Student: The target is a hemerythrin-like domain-containing protein from Rhodocyclaceae: MHDYGIIRFGPQYHVGIAQVDQEHQQLFDIVGRIQHSLEQGGDDAQAEARRAVSELLEYTRTHFASEESLMAAAGYPELATHQDLHQELLHQVSDMEIRVEVGEPSASLDLSRFLANWLINHIQAADRRFGAFCEGRQQG

The starting nanobody, numbered sequentially like the target, is: EVKLVESGGGLVQPGGSLRLSCAASGSDFGFLLMGWYRQTPGKQRDLVADITKRGHTYYGDSVKGRFTISRDNTKNTVYLQMNSLKPEDTAVYYCYGLSLFFGEYWGQGTQVTVSS

Here is the predicted structure of the unmutated complex.
Amino acid sequence: MHDYGIIRFGPQYHVGIAQVDQEHQQLFDIVGRIQHSLEQGGDDAQAEARRAVSELLEYTRTHFASEESLMAAAGYPELATHQDLHQELLHQVSDMEIRVEVGEPSASLDLSRFLANWLINHIQAADRRFGAFCEGRQQG
Amino acid sequence: EVKLVESGGGLVQPGGSLRLSCAASGSDFGFLLMGWYRQTPGKQRDLVADITKRGHTYYGDSVKGRFTISRDNTKNTVYLQMNSLKPEDTAVYYCYGLSLFFGEYWGQGTQVTVSS
């Protein structure tokens, strides 16, 4: 099921930290552009999807560094746990990049779906724990 | 079908020890994060401890120093050694797993009762 083909970042995905929520929005927007380009078809659409996949991967790395920096500044006790989750994703994505580079049919779509699913699960499991930590400090 | 199966719960006296185990069955994949939550009636589940695939651990404040989490990645199994048990540790303990692609998995829970 391609539930993320029309990607709209909404309140159900907010973790309550403005910078993190904005960066998550950007990730969803890039995923949506990849999927939209591939729906259009043709050689130009394939080239645009490849460029957008490269943008997605670079922004994912930037986002992880930004999020981890916020966690460090906040004294988040689960930072090392969170860093390990990020590193495992990056390892898995490197395997999928090879498929994109060798030109496998659907590789760009598969990678965009993979990252969309990962992003949803990561936000609702791990990132929300960080959001709750920050909210508890504000109220304490 | 992927299932998390807990074992090792039971009745123990205060000051005693118990070892919980949780194995993932039906899974070709490993879990990024495995751990234990606990719940008393009428309350939300509280994180007890978790451990990453690389071995980084986190412990809730109320169990730090008394509980030890470990995992065997080749068996997809997580363990919780609970020492110096107190009546307030009485709860249903749930195994938890986070997969890379398919999200969260929960066990059905095992009862731990600390009472004389």

Tutor: All structures and binding outcomes here are computational predictions, and none has been measured.

Student: What does F101R do in the binder's CDR3?

Tutor: F101 lies against target F114 and N117, and its backbone hydrogen-bonds to N121. The mutant is a poorer predicted binder, with no reliable placement on the target. A positive charge may suit this partly aromatic patch badly. The start remains the running best.

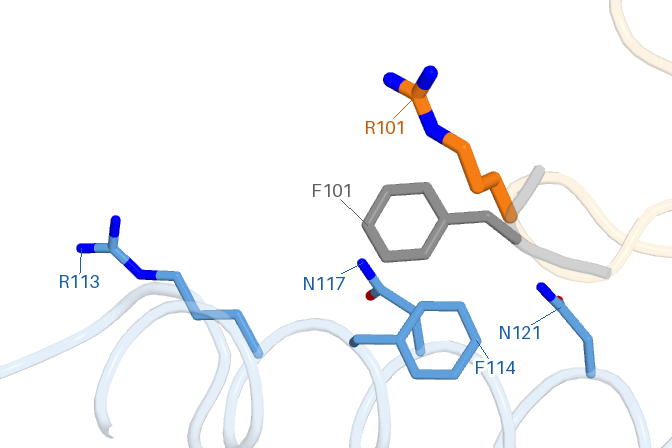
F101R near target F114, N117 and N121, with old side chains gray, new ones orange and target residues blue. Only one of the repeated predictions is pictured each time, with dashes for its possible hydrogen bonds; only those that persist from model to model count as bonds in the text.

Student: What about F101N/F102W?

Tutor: This replaces the same phenylalanine and its neighbor, which only grazes target N121. The pair gives a better predicted binder and becomes the running best. N101 keeps the old contacts, while W102 brushes target M1 and N121. Such similar contacts don't explain the gain, and neither mutation can claim it alone.

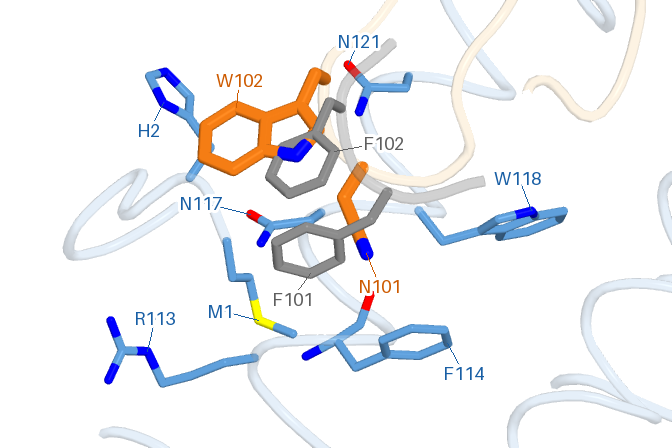
F101N/F102W with target M1, F114, N117 and N121.

Student: And D50T/Y96D on top of that?

Tutor: Binder D50, in CDR2, sits near the like-charged target E78, and Y96, in CDR3, lightly touches target A125 and R129. The result is a poorer predicted binder. Neither new residue holds a steady contact, although binder L33 gains target L85. Removing the apparent repulsion is evidently not enough in this combination.

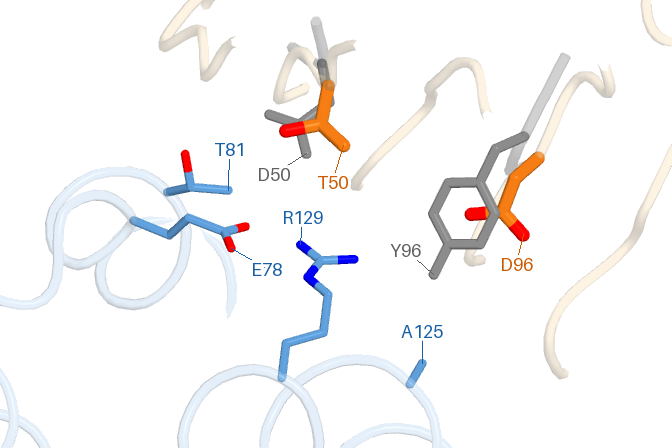
D50T/Y96D with target E78, T81, A125 and R129.

Student: How does T52I/R54L fare in CDR2?

Tutor: T52 rests on target T81 and D84 and hydrogen-bonds to D84, which R54 also touches. This is a far poorer predicted binder, lacking a dependable docking position. Both replacements are hydrophobic, so the target's aspartate probably loses polar partners, though either mutation could be responsible.

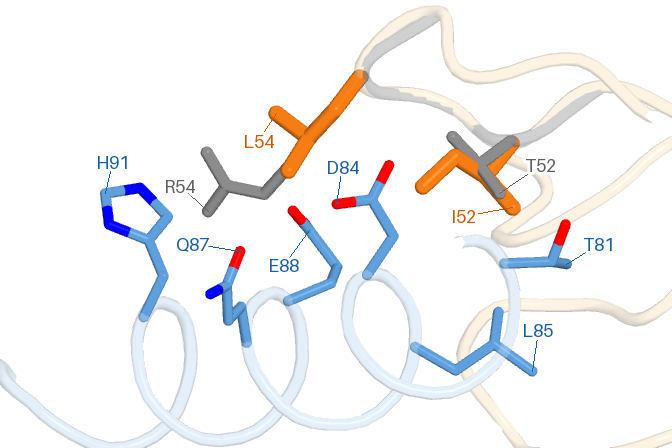
T52I/R54L laid onto the earlier design's pose, near target T81, D84 and Q87.

Student: What happens with L33E/N101Y?

Tutor: L33, in CDR1, touches target T81, while N101 meets target F114, N117 and N121. Predicted binding is about the same, so the running best stays. E33 forms a salt bridge with target R129 but approaches the negative E78. Y101 contacts target M1 and F114, with backbone hydrogen bonds to N117 and N121. Gains and costs may cancel.

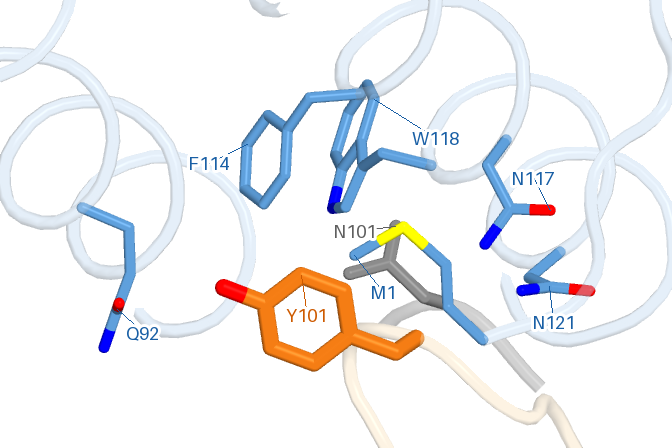
N101Y with target M1, F114, N117 and N121.

Student: And D50W/Y58F?

Tutor: D50 is near target E78, and Y58, also in CDR2, lies against target P77 and E78. Together they make a far poorer predicted binder, whose position is uncertain. Tryptophan may crowd the site, or the tyrosine hydroxyl may be missed; the pair cannot separate these possibilities.

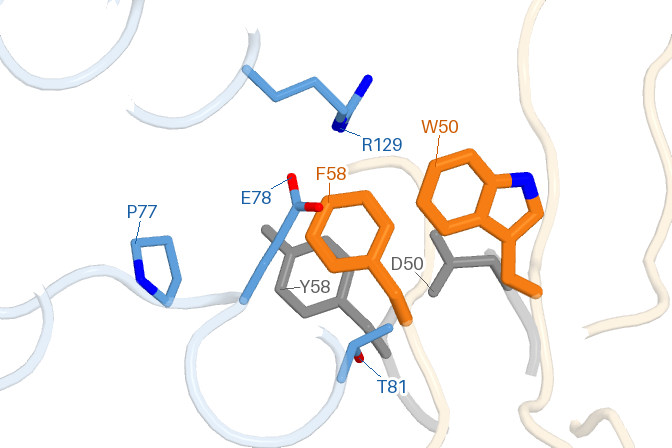
D50W/Y58F with target P77, E78, T81 and R129.

Student: What does N101K do?

Tutor: It replaces the asparagine beside target F114 and N117, whose backbone bonds to N121. The design is a far poorer predicted binder, and no trustworthy complex emerges. Phenylalanine, asparagine and tyrosine all appear in well-docked designs, whereas arginine and lysine do not, suggesting that positive charge is the problem.

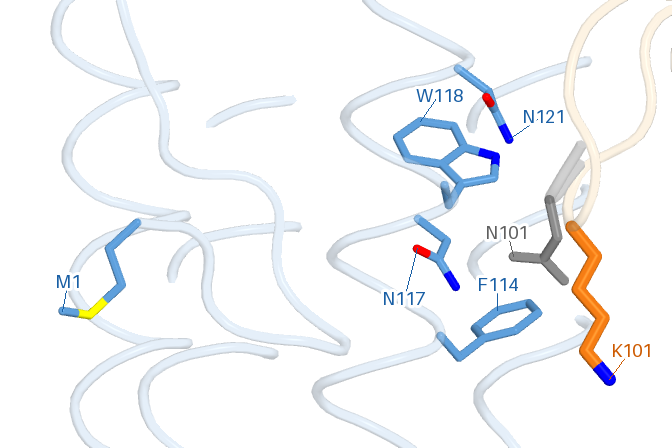
N101K with target F114, N117 and N121.

Student: How about T52A?

Tutor: T52 contacts target T81 and hydrogen-bonds to D84. Alanine makes a far poorer predicted binder, without a settled binding mode. This single mutation isolates the threonine, whose hydroxyl and close fit probably anchor CDR2 to the target helix.

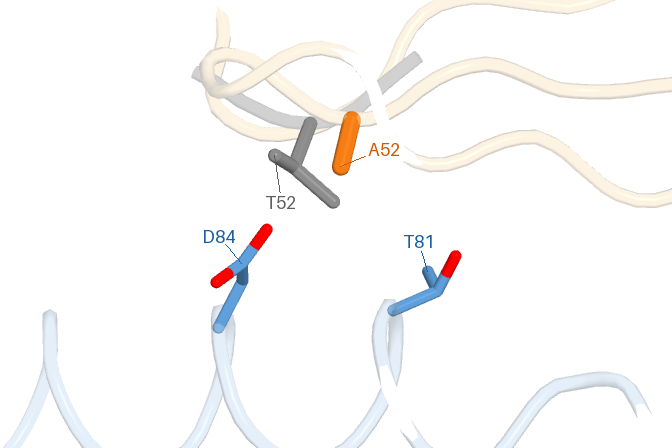
T52A with target T81 and D84.

Student: And Y58S?

Tutor: The tyrosine leans on target P77 and E78. With serine the design is a better predicted binder, and it becomes the running best. S58 hydrogen-bonds to the backbone of target P77 and T81 and to the T81 side chain, while still touching E78. Elsewhere, binder Y37 gains a hydrogen bond to target E78 and contact with R129, and binder L33 reaches target L85, though binder L32 loses target E88. A small hydroxyl side chain seems to let the surfaces settle closer.

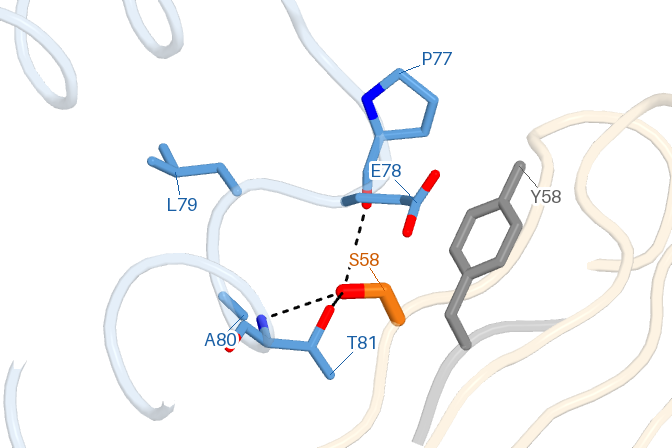
Y58S with target P77, E78 and T81.

Student: What does D50E do in that design?

Tutor: D50 now touches target E78 and T81 and hydrogen-bonds to T81. The mutant is a poorer predicted binder. E50 keeps those contacts and adds a salt bridge to target R129, but binder E104 loses its own bridge to that arginine. Hydrogen bonds from binder Y37 to target E78 and from binder S58 to the target T81 backbone also disappear. The longer side chain may trade away more than it adds.

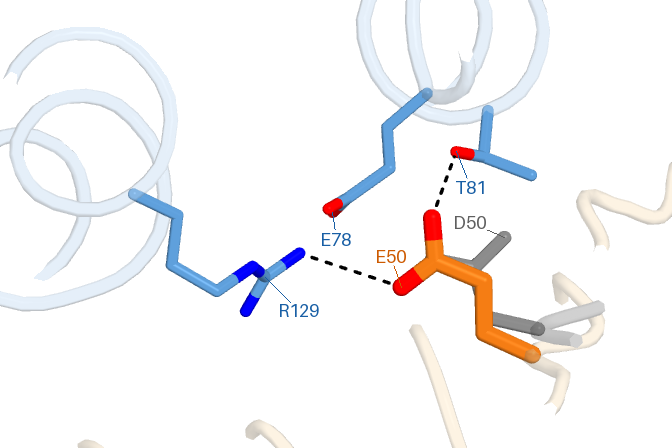
D50E with target E78, T81 and R129.

Student: What about H56V?

Tutor: H56, in CDR2, touches target D84 and hydrogen-bonds to it. Valine yields a better predicted binder and is carried into the running best. It gives up the hydrogen bond but nestles against target A80, T81 and D84. A compact hydrophobic group apparently fits this helix face well enough to outweigh the loss.

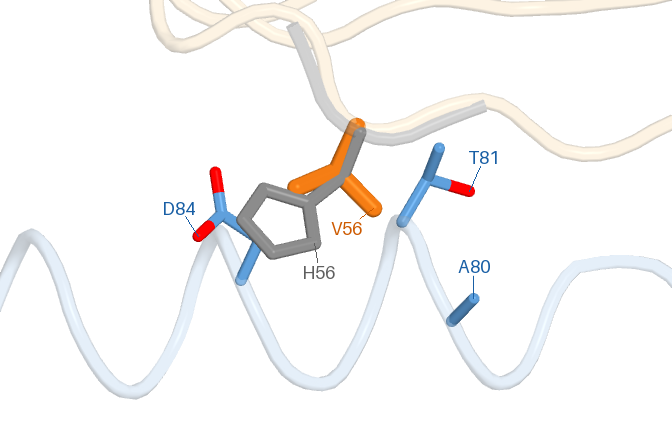
H56V with target A80, T81 and D84.

Student: And T57I next door?

Tutor: T57 only skims target A80 and T81. Predicted binding is essentially unchanged, and the running best keeps threonine. Isoleucine skims the same residues, so this side chain probably contributes little.

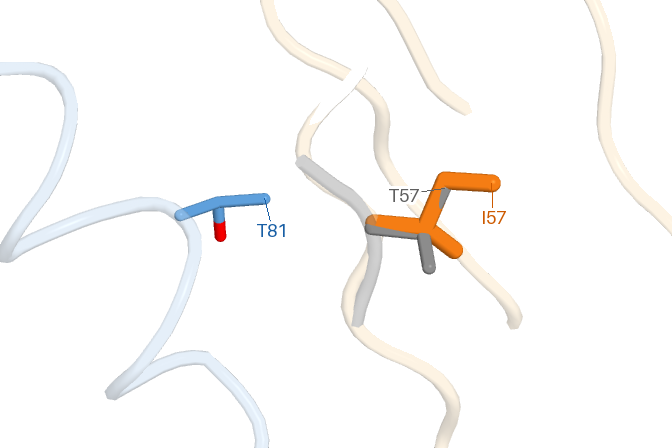
T57I with target T81.

Student: How does L100M do in CDR3?

Tutor: L100 sits against target F114 and W118, with backbone hydrogen bonds to N117 and N121. The mutant is a comparable predicted binder and is not kept. Methionine preserves those contacts and also reaches target Q92. Either hydrophobic side chain seems adequate for the aromatic patch.

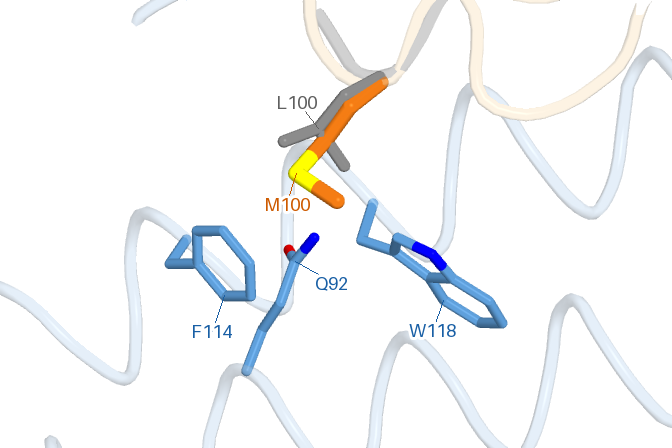
L100M with target Q92, F114 and W118.

Student: What comes of L32M/T52K?

Tutor: L32, in CDR1, has marginal contact with target L85, while T52 meets target T81 and bonds to D84. A far poorer predicted binder results, with no reliable docking. Lysine might in principle pair with D84, but it may be too long for the threonine's place. That fits the other substitutions at 52, though L32M could contribute.

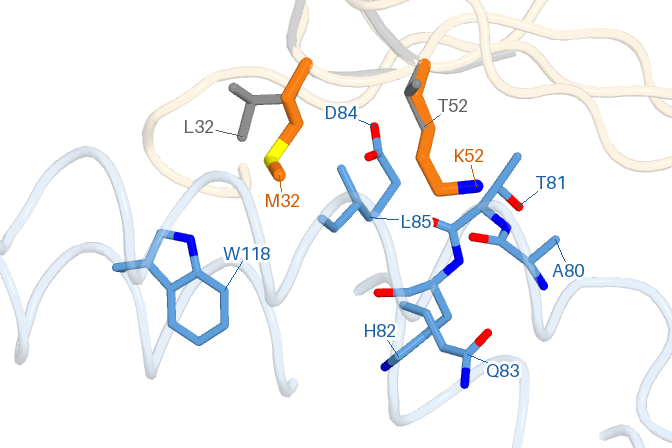
L32M/T52K laid onto the earlier design's pose, near target T81, D84 and L85.

Student: And V56Y?

Tutor: V56 covers target A80, T81 and D84. Tyrosine makes the design a poorer predicted binder. It retains only D84, much as histidine did, suggesting that rings fit less snugly here than valine.

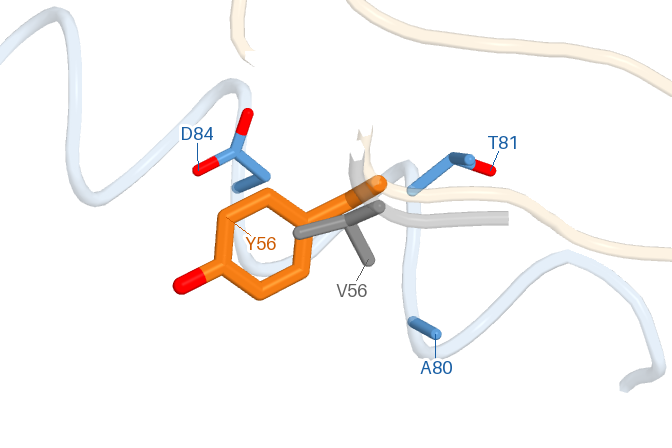
V56Y with target A80, T81 and D84.

Student: What about L32I/G103Y?

Tutor: L32 grazes target L85, and G103, in CDR3, grazes target N121. This combination is a poorer predicted binder. I32 contacts target L85 and E88, while Y103 stays peripheral. Binder L98 and W102 gain target L85, and binder R54 bonds to the target D84 backbone. However, binder L100 loses target F114 and its backbone bond to N117, and binder Y96 loses contact with target R129. CDR3 may shift unfavorably, perhaps because glycine's flexibility is gone, though neither mutation is isolated.

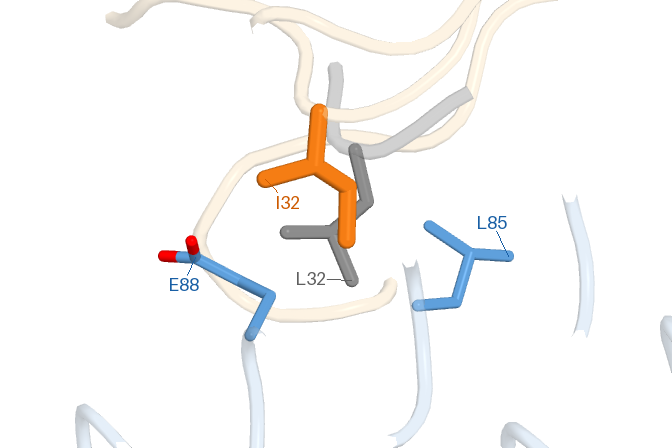
L32I with target L85 and E88.

Student: What does D50E do now that V56 is present?

Tutor: D50 still touches target E78 and hydrogen-bonds to T81. This time the mutant is an equivalent predicted binder, so aspartate stays. E50 again bridges to target R129, and only binder S58's contact with target E78 is lost. Less disturbance may explain the milder outcome, but the added bridge brings no net gain in either setting.

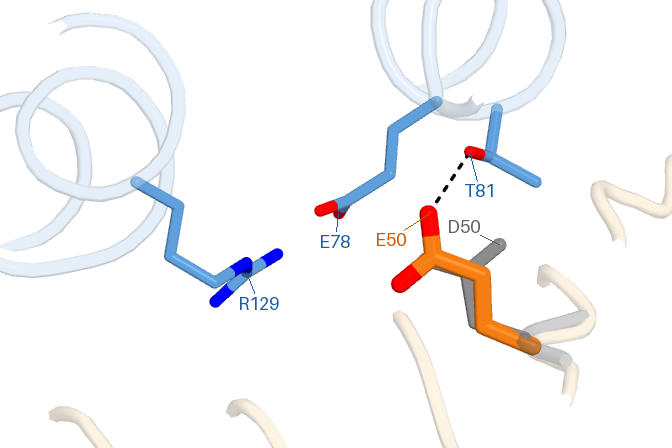
D50E with target E78, T81 and R129.

Student: And G30I/L100M?

Tutor: G30, in CDR1, has no steady target contact, while L100 meets target F114 and W118 and bonds through its backbone to N117 and N121. Predicted binding stays about level, leaving the running best in place. I30 also finds no steady partner. M100 touches target Q92 and F114 but loses W118 and the backbone bonds, while binder K53 gains a salt bridge with target E88. These shifts may offset each other.

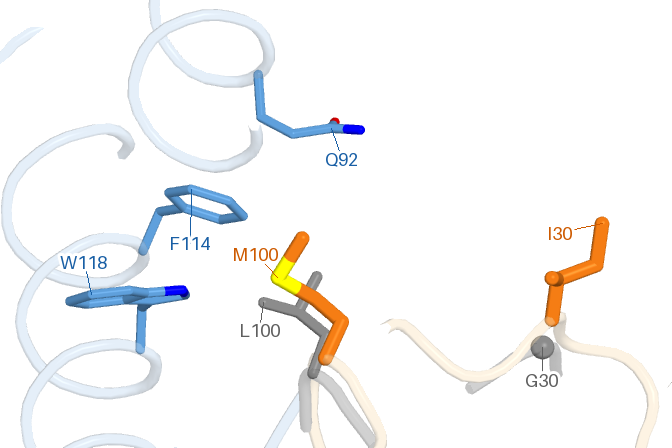
G30I/L100M with target Q92, F114 and W118.

Student: Which design is best overall?

Tutor: The one carrying H56V/Y58S/F101N/F102W, a far better predicted binder than the start, with a confidently modelled interface: EVKLVESGGGLVQPGGSLRLSCAASGSDFGFLLMGWYRQTPGKQRDLVADITKRGVTSYGDSVKGRFTISRDNTKNTVYLQMNSLKPEDTAVYYCYGLSLNWGEYWGQGTQVTVSS

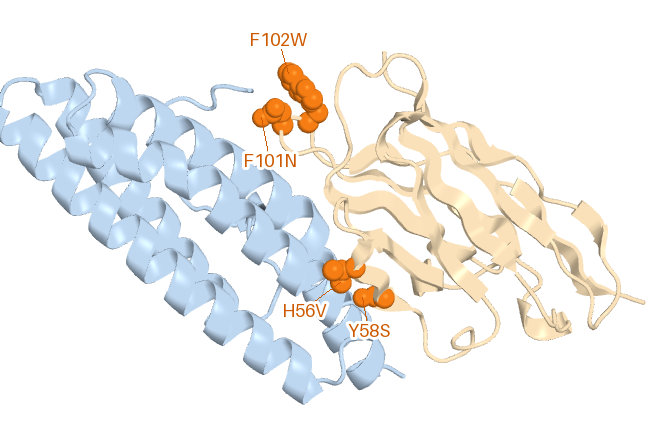
The whole final complex, with the target pale blue, the binder pale orange and side chains that differ from the start as orange spheres.

Student: So what does this target want from a binder?

Tutor: Along target P77 to D84, the predictions favor short, closely fitting CDR2 side chains: threonine at 52 to hydrogen-bond with D84, valine at 56 against A80 and T81, and serine at 58 to bond with P77 and T81. Aspartate at 50 bonds to target T81 and is worth keeping despite nearby E78. Binder R54 pairs with target D84, while binder Y37, Y96 and E104 engage target R129.

At target F114 and W118, they favor leucine or methionine at binder position 100, followed by an uncharged residue at 101, with the loop's backbone bonding to target N117 and N121. The favored N101 comes paired with W102.

They argue against replacing binder T52, placing a positive charge at 101 or putting a ring at 56. Extra contacts or salt bridges are no guarantee of better predicted binding, especially when existing ones are displaced.